# Substitutions in a nanobody designed against fungal Replication factor A protein 3

Target, Replication factor A protein 3 from Agaricomycetes (possibly one domain): MSDNLSTRVNSHRLPNFIGRVVRLVGKTLKIEGKIATLEASDQGQVKVVLPEGQSLKGTFNEILGRVIDDTTIELMVGIDLGSNLDMQLVDDMVELTFKRRFKNMFS

Starting nanobody (VHH, 114 residues): QVQLVESGGGLVQAGGSLRLSCAASGSISSAYTSGWYRQAPGKQRELVAAIFSDGYIVYADSVKGRFTLSRDNAKNTVYLQMNSLKPEDTAVYYCNVIRDRRYWGQGTQVTVSS

This is the structural model for those sequences.
Amino acid sequence: MSDNLSTRVNSHRLPNFIGRVVRLVGKTLKIEGKIATLEASDQGQVKVVLPEGQSLKGTFNEILGRVIDDTTIELMVGIDLGSNLDMQLVDDMVELTFKRRFKNMFS
Amino acid sequence: QVQLVESGGGLVQAGGSLRLSCAASGSISSAYTSGWYRQAPGKQRELVAAIFSDGYIVYADSVKGRFTLSRDNAKNTVYLQMNSLKPEDTAVYYCNVIRDRRYWGQGTQVTVSS
Repeated sequence: MSDNLSTRVNSHRLPNFIGRVVRLVGKTLKIEGKIATLEASDQGQVKVVLPEGQSLKGTFNEILGRVIDDTTIELMVGIDLGSNLDMQLVDDMVELTFKRRFKNMFS
Repeated sequence: QVQLVESGGGLVQAGGSLRLSCAASGSISSAYTSGWYRQAPGKQRELVAAIFSDGYIVYADSVKGRFTLSRDNAKNTVYLQMNSLKPEDTAVYYCNVIRDRRYWGQGTQVTVSS
């Protein structure tokens, strides 16, 4: 049975989710026009396309958005995670969700 | 600000059970994660279990099948039911919540005697 939970990803897993809505945590490195560049929890760079009138407020943000190519997410919702986040902890959790997701499907 | 108050730790014989609670002063239903870490003497702090805002739960392999994480959003509380406890589970257990930033509890000692 499929569920309605958004899949949490890091940067190296984005190509597997093109066309889908995902959740990704990133540290905003720069914003140039409508493109924000974030460093994801696994240290890869991700581009986030910002809709008109939206910006990312935090240093660390959770991005809910549609994956439009291997490295780009179109923002639907940005969640401010503040200025003090342990990205190794975030990445460990993302990777655990994939290990548990596949394990549950086979066992 | 979120304050975390832990309870439920203590001394228990191997094979026994304990239930840890972590009451949060703010909403945890929208937190990135809520859960538990532990640190044994001389070891790195390790993830035990975490629940994401959408309800997905992950467990460390060493506790899977023996520990159950749950969340009561109305009470802003996260529980860790620990069954079939082993001496290797002896550690300080820390509540952890990630929202606008990372929050830690003070820790509660769990000691499992053989």

The site centers on a helical stretch of the target, where Leu89, Val90, Met93, Val94, Leu96 and Thr97 offer a largely nonpolar surface. Around it lie strand residues including Val25, Glu62 and Leu81, and loop residues including Arg8, Ser83 and Asn84. Numbering is sequential along each chain, without an antibody scheme.

All structures here are models, and every effect on binding is predicted rather than measured. Each step is compared with the parent sequence, the best design up to that point.

## Step 1: Phe52Trp

Phe52Trp lowers predicted affinity. In the parent, this CDR2 ring rests against target Arg8, Met93 and Thr97. The variant cannot be placed reliably, perhaps because the larger indole does not fit between them. Phe52 stays.

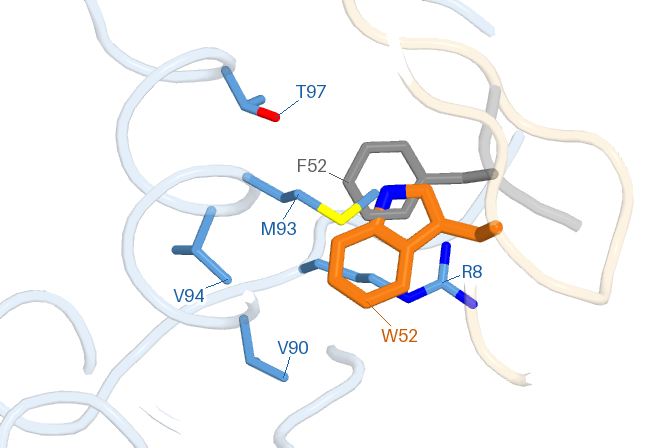
Phe52Trp near target Arg8, Met93 and Thr97, with the old side chain gray, the new one orange and target residues blue. Only one of the repeated predictions is pictured each time, with dashes for its possible hydrogen bonds; some don't hold up in repeat predictions, and the text doesn't count them.

## Step 2: Val58Asn + Ile98Arg

Val58Asn + Ile98Arg is predicted to be severely damaging. Val58 in CDR2 contacts target Leu96, Thr97 and Arg100, while Ile98 in CDR3 meets target Leu89. The discarded variant has no dependable binding geometry. Both substitutions put polar groups against the helix's nonpolar face, a plausible cost, although their shares cannot be separated.

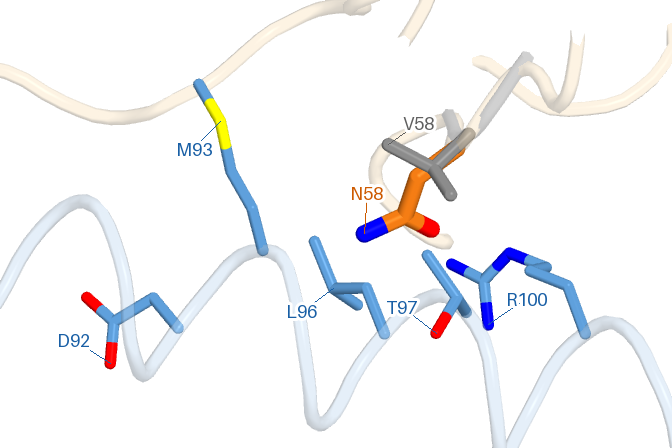
Val58Asn, laid onto the parent's pose, near target Leu96, Thr97 and Arg100.

## Step 3: Arg101Gly + Arg102Ile

With Arg101Gly + Arg102Ile, predicted affinity rises sharply. CDR3 position 101 only brushes target Leu81 and Asn84, before and after. Ile102 gives up the arginine's salt bridge to target Asp86 and lies loosely beside target Asn84 through Asp86 and Leu89. Binder Phe52, Ser53 and Ile98 also lose interactions, so the contacts do not explain the gain. Glycine may let the loop adopt a better shape, but its effect is not isolated. The pair enters the parent sequence.

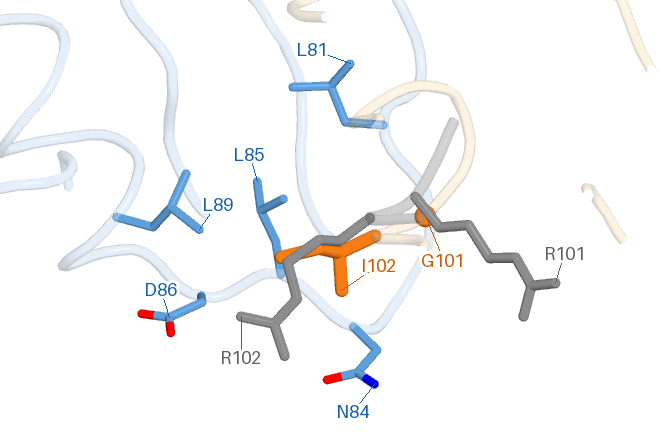
Arg101Gly and Arg102Ile beside target Leu81, Asn84, Asp86 and Leu89.

## Step 4: Asp54Trp + Asn96Ile

Asp54Trp + Asn96Ile comes out far behind in the prediction and is dropped. Asp54 in CDR2 forms a salt bridge with target Arg8, whereas Asn96 in CDR3 has no consistent partner. The variant's placement is uncertain. Removing the charge pair is a likely contributor, though the isoleucine may also matter.

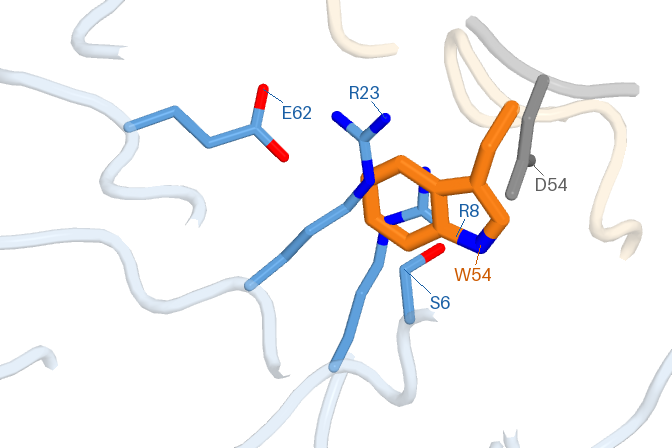
Asp54Trp, laid onto the parent's pose, near target Arg8, Arg23 and Glu62.

## Step 5: Tyr32Phe + Tyr56Phe + Arg99Gly

Tyr32Phe + Tyr56Phe + Arg99Gly is computed to be strongly unfavorable. Tyr32 in CDR1 sits against target Val25, Glu62 and Val90, Tyr56 in CDR2 covers target Thr97, and Arg99 in CDR3 grazes target Asp80 and Leu81. No reliable complex emerges. The lost hydroxyls or a more flexible CDR3 could be responsible, and the parent is kept.

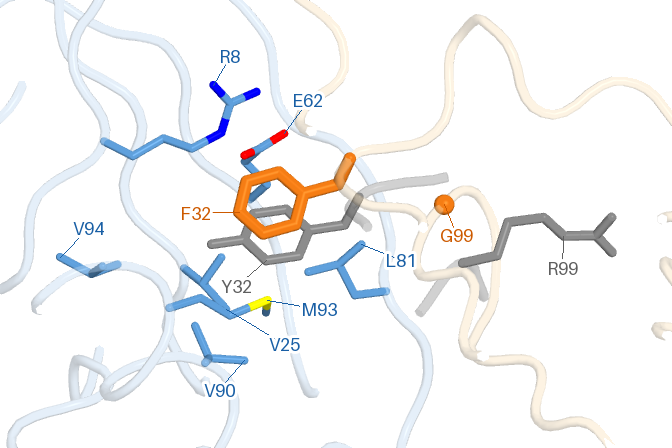
Tyr32Phe and Arg99Gly with target Val25, Glu62, Leu81 and Val90.

## Step 6: Tyr56Ile + Asn96Tyr + Gly101Thr

Predicted affinity falls steeply with Tyr56Ile + Asn96Tyr + Gly101Thr. Ile56 loses the tyrosine's contact with target Thr97 and only skims target Arg100. Yet Tyr96 now reaches target Leu89 and Met93, Thr101 hydrogen-bonds to the target's Asn84 backbone, and binder Tyr32 and Leu47 gain contacts. These additions may fail to offset the loss of the ring at 56 or the glycine at 101. None is retained.

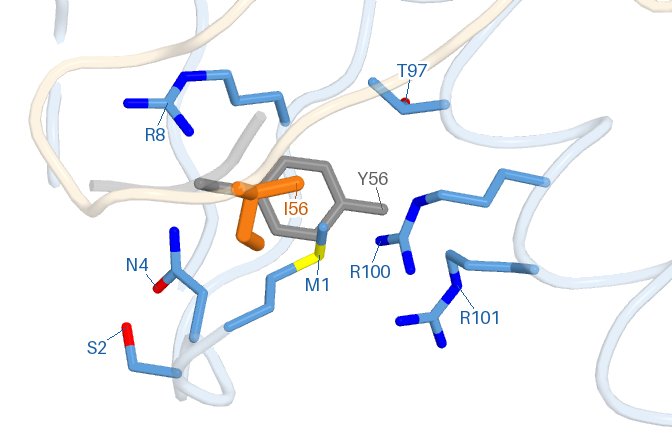
Tyr56Ile near target Thr97, Arg100 and Arg101.

## Step 7: Ser53Phe + Tyr59Arg + Arg99Tyr

Ser53Phe + Tyr59Arg + Arg99Tyr greatly decreases predicted affinity and is set aside. All three original residues are peripheral: Ser53 lies near target Arg8 and Arg23, Tyr59 near target Leu96, and Arg99 near target Asp80 and Leu81. The variant lacks a trustworthy pose. Crowding by the new rings is conceivable, but these faint contacts identify no cause.

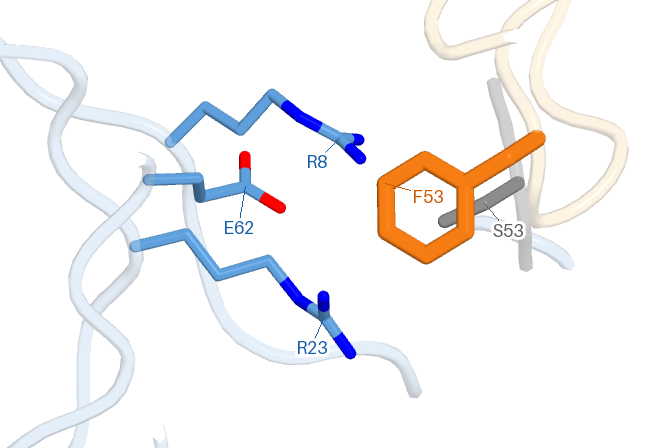
Ser53Phe near target Arg8, Arg23 and Glu62.

## Step 8: Thr33Ser + Gly101Lys + Ile102Arg

Thr33Ser + Gly101Lys + Ile102Arg is predicted to be highly damaging, leaving the parent unchanged. Thr33 in CDR1 contacts target Met93, and binder residues 101 and 102 lightly touch the target segment from Leu81 to Leu89. The variant cannot be positioned with confidence. As in step 6, a side chain replaces Gly101, which may restrict the loop, although neither step tests this alone.

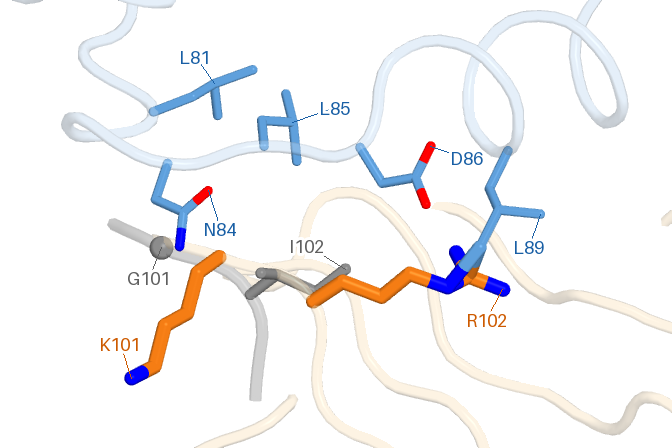
Gly101Lys and Ile102Arg beside target Leu81, Asn84 and Asp86.

## Step 9: Tyr59Gly

Predicted affinity increases with Tyr59Gly, which is carried forward. The CDR2 tyrosine makes only glancing contact with target Leu96, and the glycine is similarly marginal beside target Phe102 and Met105. No substantial new contact at this position explains the gain. Removing the ring may let this edge of the nanobody settle more comfortably.

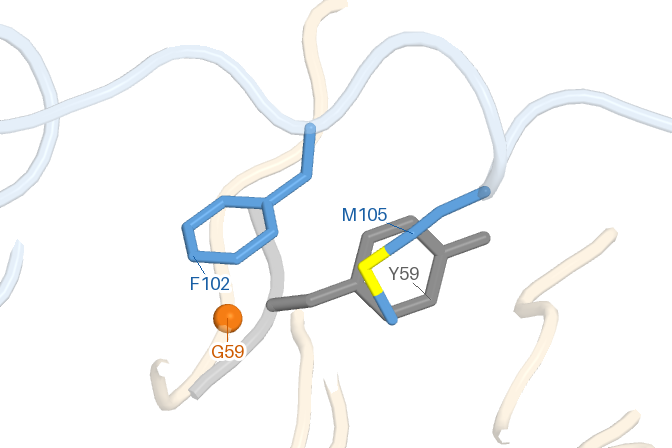
Tyr59Gly near target Phe102 and Met105.

## Step 10: Gly55Ile + Tyr56Trp

Gly55Ile + Tyr56Trp is computed to be very unfavorable and is rejected. Gly55 has no stable target contact, but Tyr56 now lies against target Thr97 and Arg101 and hydrogen-bonds to the Thr97 backbone. The variant's binding mode is unresolved. Tryptophan may not reproduce that fit, and isoleucine could strain the CDR2 turn.

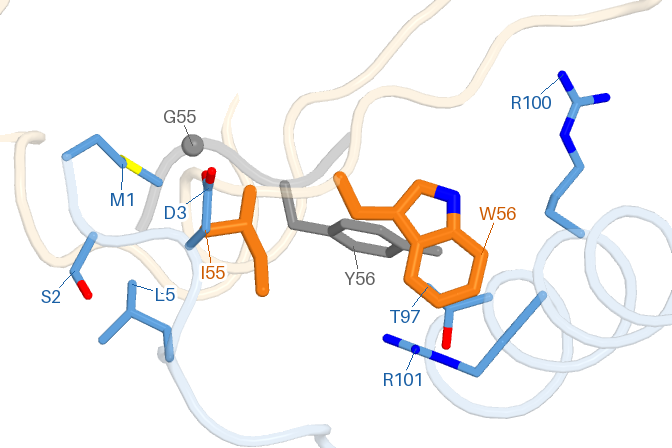
Gly55Ile and Tyr56Trp near target Leu5, Thr97 and Arg101.

## Step 11: Thr33Ala + Arg99Ala + Ile102Arg

Thr33Ala + Arg99Ala + Ile102Arg comes out ahead in the prediction and becomes the parent sequence. Ala33 keeps only light contact with target Met93. Position 99 remains peripheral, moving from target Asp80 and Leu81 toward Asn84 and Leu85, and the restored Arg102 has no steady partner.

The pose shifts: framework Tyr37 gains a hydrogen bond to target Asp92, and framework Leu47 meets target Asp92 and Met93, while binder Gly101 loses a backbone hydrogen bond to target Leu81. Smaller side chains may permit this reseating, but no single substitution can be credited.

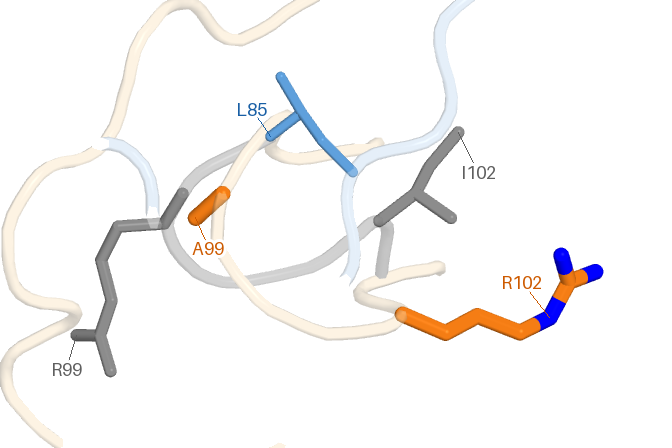
Arg99Ala and Ile102Arg near target Leu85, with the old binder laid onto the new pose.

## Step 12: Ala50Ser + Ile98Pro + Asp100Gln

Predicted affinity falls with Ala50Ser + Ile98Pro + Asp100Gln. Ser50 preserves the CDR2 contact with target Met93. Pro98 retains target Leu89, Val90 and Met93 and adds a backbone hydrogen bond with Asp86, but loses Leu85. Gln100 gives up the aspartate's contact with target Gly82 and its hydrogen bonds to the Ser83 and Asn84 backbone. That weaker grip on the loop may outweigh the gains, which include a salt bridge from binder Arg102 to target Asp86. The parent stands.

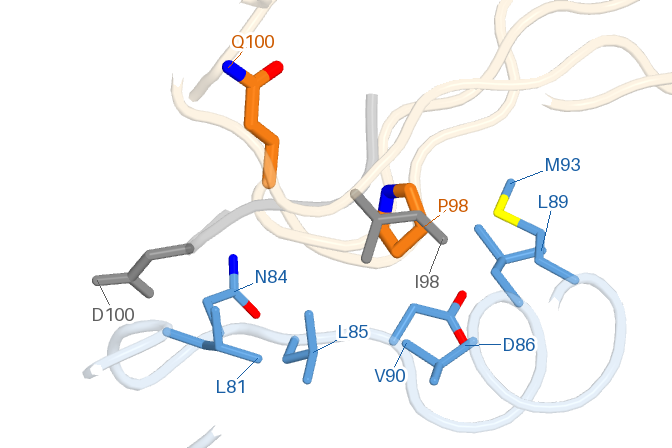
Ile98Pro and Asp100Gln with target Asn84, Leu85, Leu89 and Met93.

## Step 13: Ala99Tyr

Ala99Tyr decreases predicted affinity, so alanine remains. Both residues merely brush target Asn84 and Leu85. Elsewhere, binder Asn96 gains contact with target Leu89, and binder Arg102 pairs with target Asp86. The contacts do not account for the decline; the ring may disturb CDR3 while burying little surface.

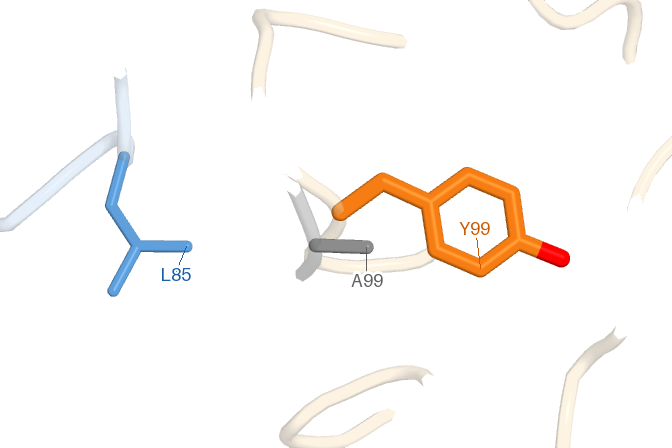
Ala99Tyr near target Leu85.

## Step 14: Tyr32Ile

With Tyr32Ile, predicted affinity drops sharply. Tyr32 spans target Val25, Glu62, Leu81 and Val90, but isoleucine reaches only Leu81. The shorter, branched side chain apparently leaves this recess underfilled, and a salt bridge from binder Arg102 to target Asp86 does not compensate. Tyrosine is kept.

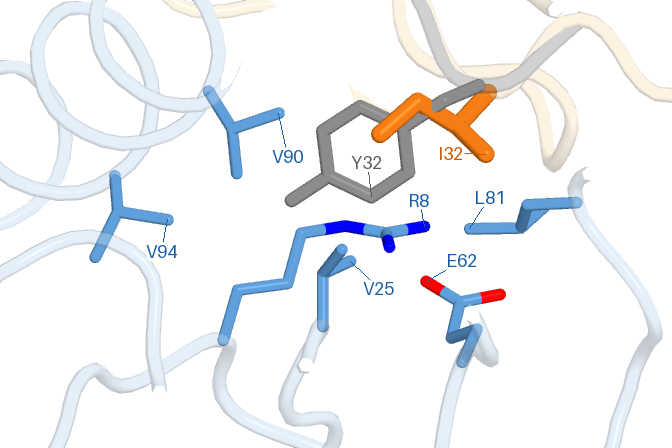
Tyr32Ile among target Val25, Glu62, Leu81 and Val90.

## Step 15: Tyr32Arg + Ala33Asp + Asp100Leu

Tyr32Arg + Ala33Asp + Asp100Leu lands far behind in the prediction and is not adopted. No credible pose is found. The set removes the ring from its recess, introduces a charge beside target Met93, and eliminates the carboxylate that holds the target's Ser83 and Asn84 backbone. Any of these could contribute.

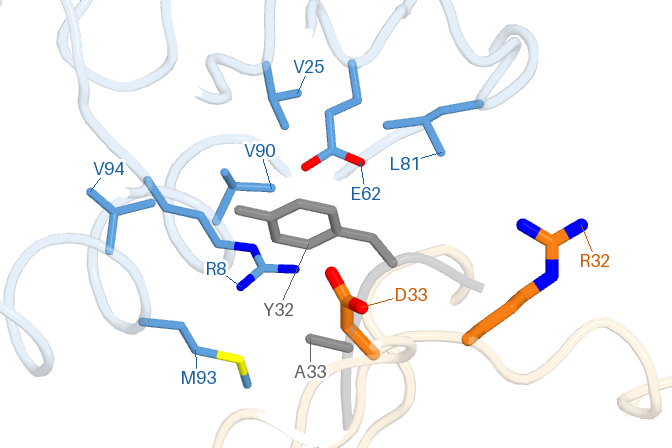
Tyr32Arg and Ala33Asp, laid onto the parent's pose, near target Val25, Glu62, Val90 and Met93.

## Step 16: Tyr32Ser + Ser53Val + Tyr56Leu

Tyr32Ser + Ser53Val + Tyr56Leu is computed to be severely unfavorable and is discarded. The variant's orientation is uncertain. Ser53 has only slight contact with target Arg8, so the likelier costs are the missing rings: Tyr32 in its recess, consistent with step 14, and Tyr56 over target Thr97.

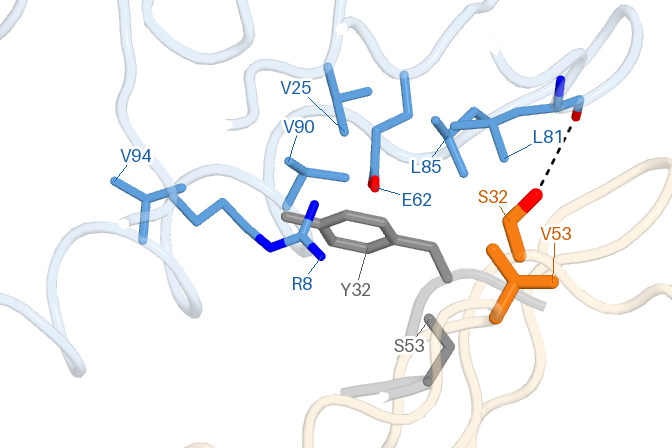
Tyr32Ser and Ser53Val near target Arg8, Val25, Glu62 and Val90.

## Step 17: Tyr32Trp + Ala33Gly + Asn96Leu

Tyr32Trp + Ala33Gly + Asn96Leu lowers predicted affinity. Trp32 keeps target Val25, Leu81 and Val90, adds Met93 and Val94, and hydrogen-bonds to Glu62. Gly33, like alanine, grazes target Met93, and Leu96 makes firmer contact with target Leu89. However, the pose shifts and binder Tyr56 loses target Thr97. Added bulk may improve local packing at the expense of the overall fit. The parent is retained.

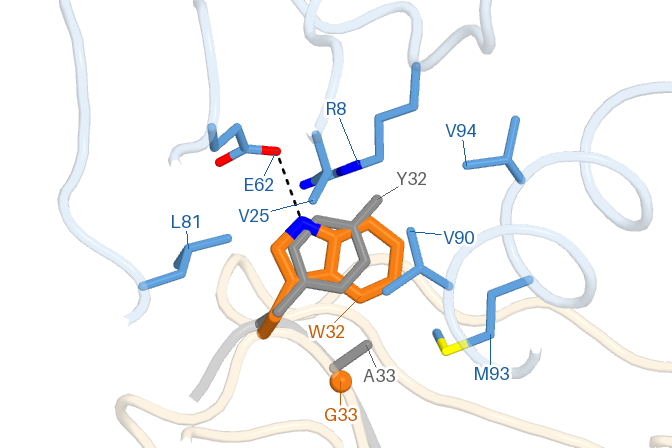
Tyr32Trp and Ala33Gly with target Val25, Glu62, Met93 and Val94.

## Final design and what the target wants

The best design is that of step 11. It differs from the start by Thr33Ala + Tyr59Gly + Arg99Ala + Arg101Gly, comes out far ahead of it in the prediction, and has a confidently modeled interface.

Final sequence: QVQLVESGGGLVQAGGSLRLSCAASGSISSAYASGWYRQAPGKQRELVAAIFSDGYIVGADSVKGRFTLSRDNAKNTVYLQMNSLKPEDTAVYYCNVIADGRYWGQGTQVTVSS

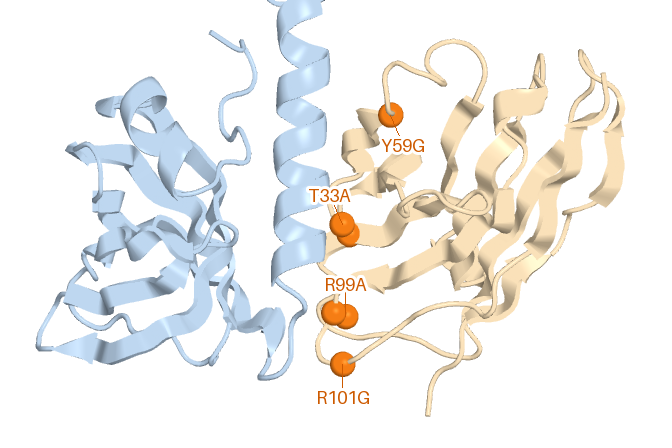
The final complex, with the target pale blue, the binder pale orange and side chains that differ from the start as orange spheres.

The predictions favor nonpolar coverage of the target helix. Binder Ile98, Tyr37 and Trp104 meet target Leu89; Leu47, Ala50, Phe52 and Ile98 surround target Met93; and Tyr56 and Val58 cover target Thr97. Single substitutions support two aromatic choices directly: tyrosine over isoleucine at 32, in the recess formed by target Val25, Glu62, Leu81 and Val90, and phenylalanine over tryptophan at 52.

Polar anchors border this surface. Binder Asp54 pairs with target Arg8, Tyr37 hydrogen-bonds to target Asp92, and Ser30, Asp100 and Gly101 hydrogen-bond to the target backbone at Asp80, Ser83 and Asn84. Short acidic side chains appear to suit 54 and 100, although they are replaced only in combinations.

At the margins, the predictions favor small residues: glycine at 59, alanine over tyrosine at 99 and, on evidence from combinations, alanine at 33 and glycine at 101. They argue against removing the rings at 32 and 56, placing polar groups on the helix's nonpolar face, or adding bulk just to make contacts. A salt bridge to target Asp86 is likewise a poor guide, since it appears in several designs with lower predicted affinity and is absent from the best.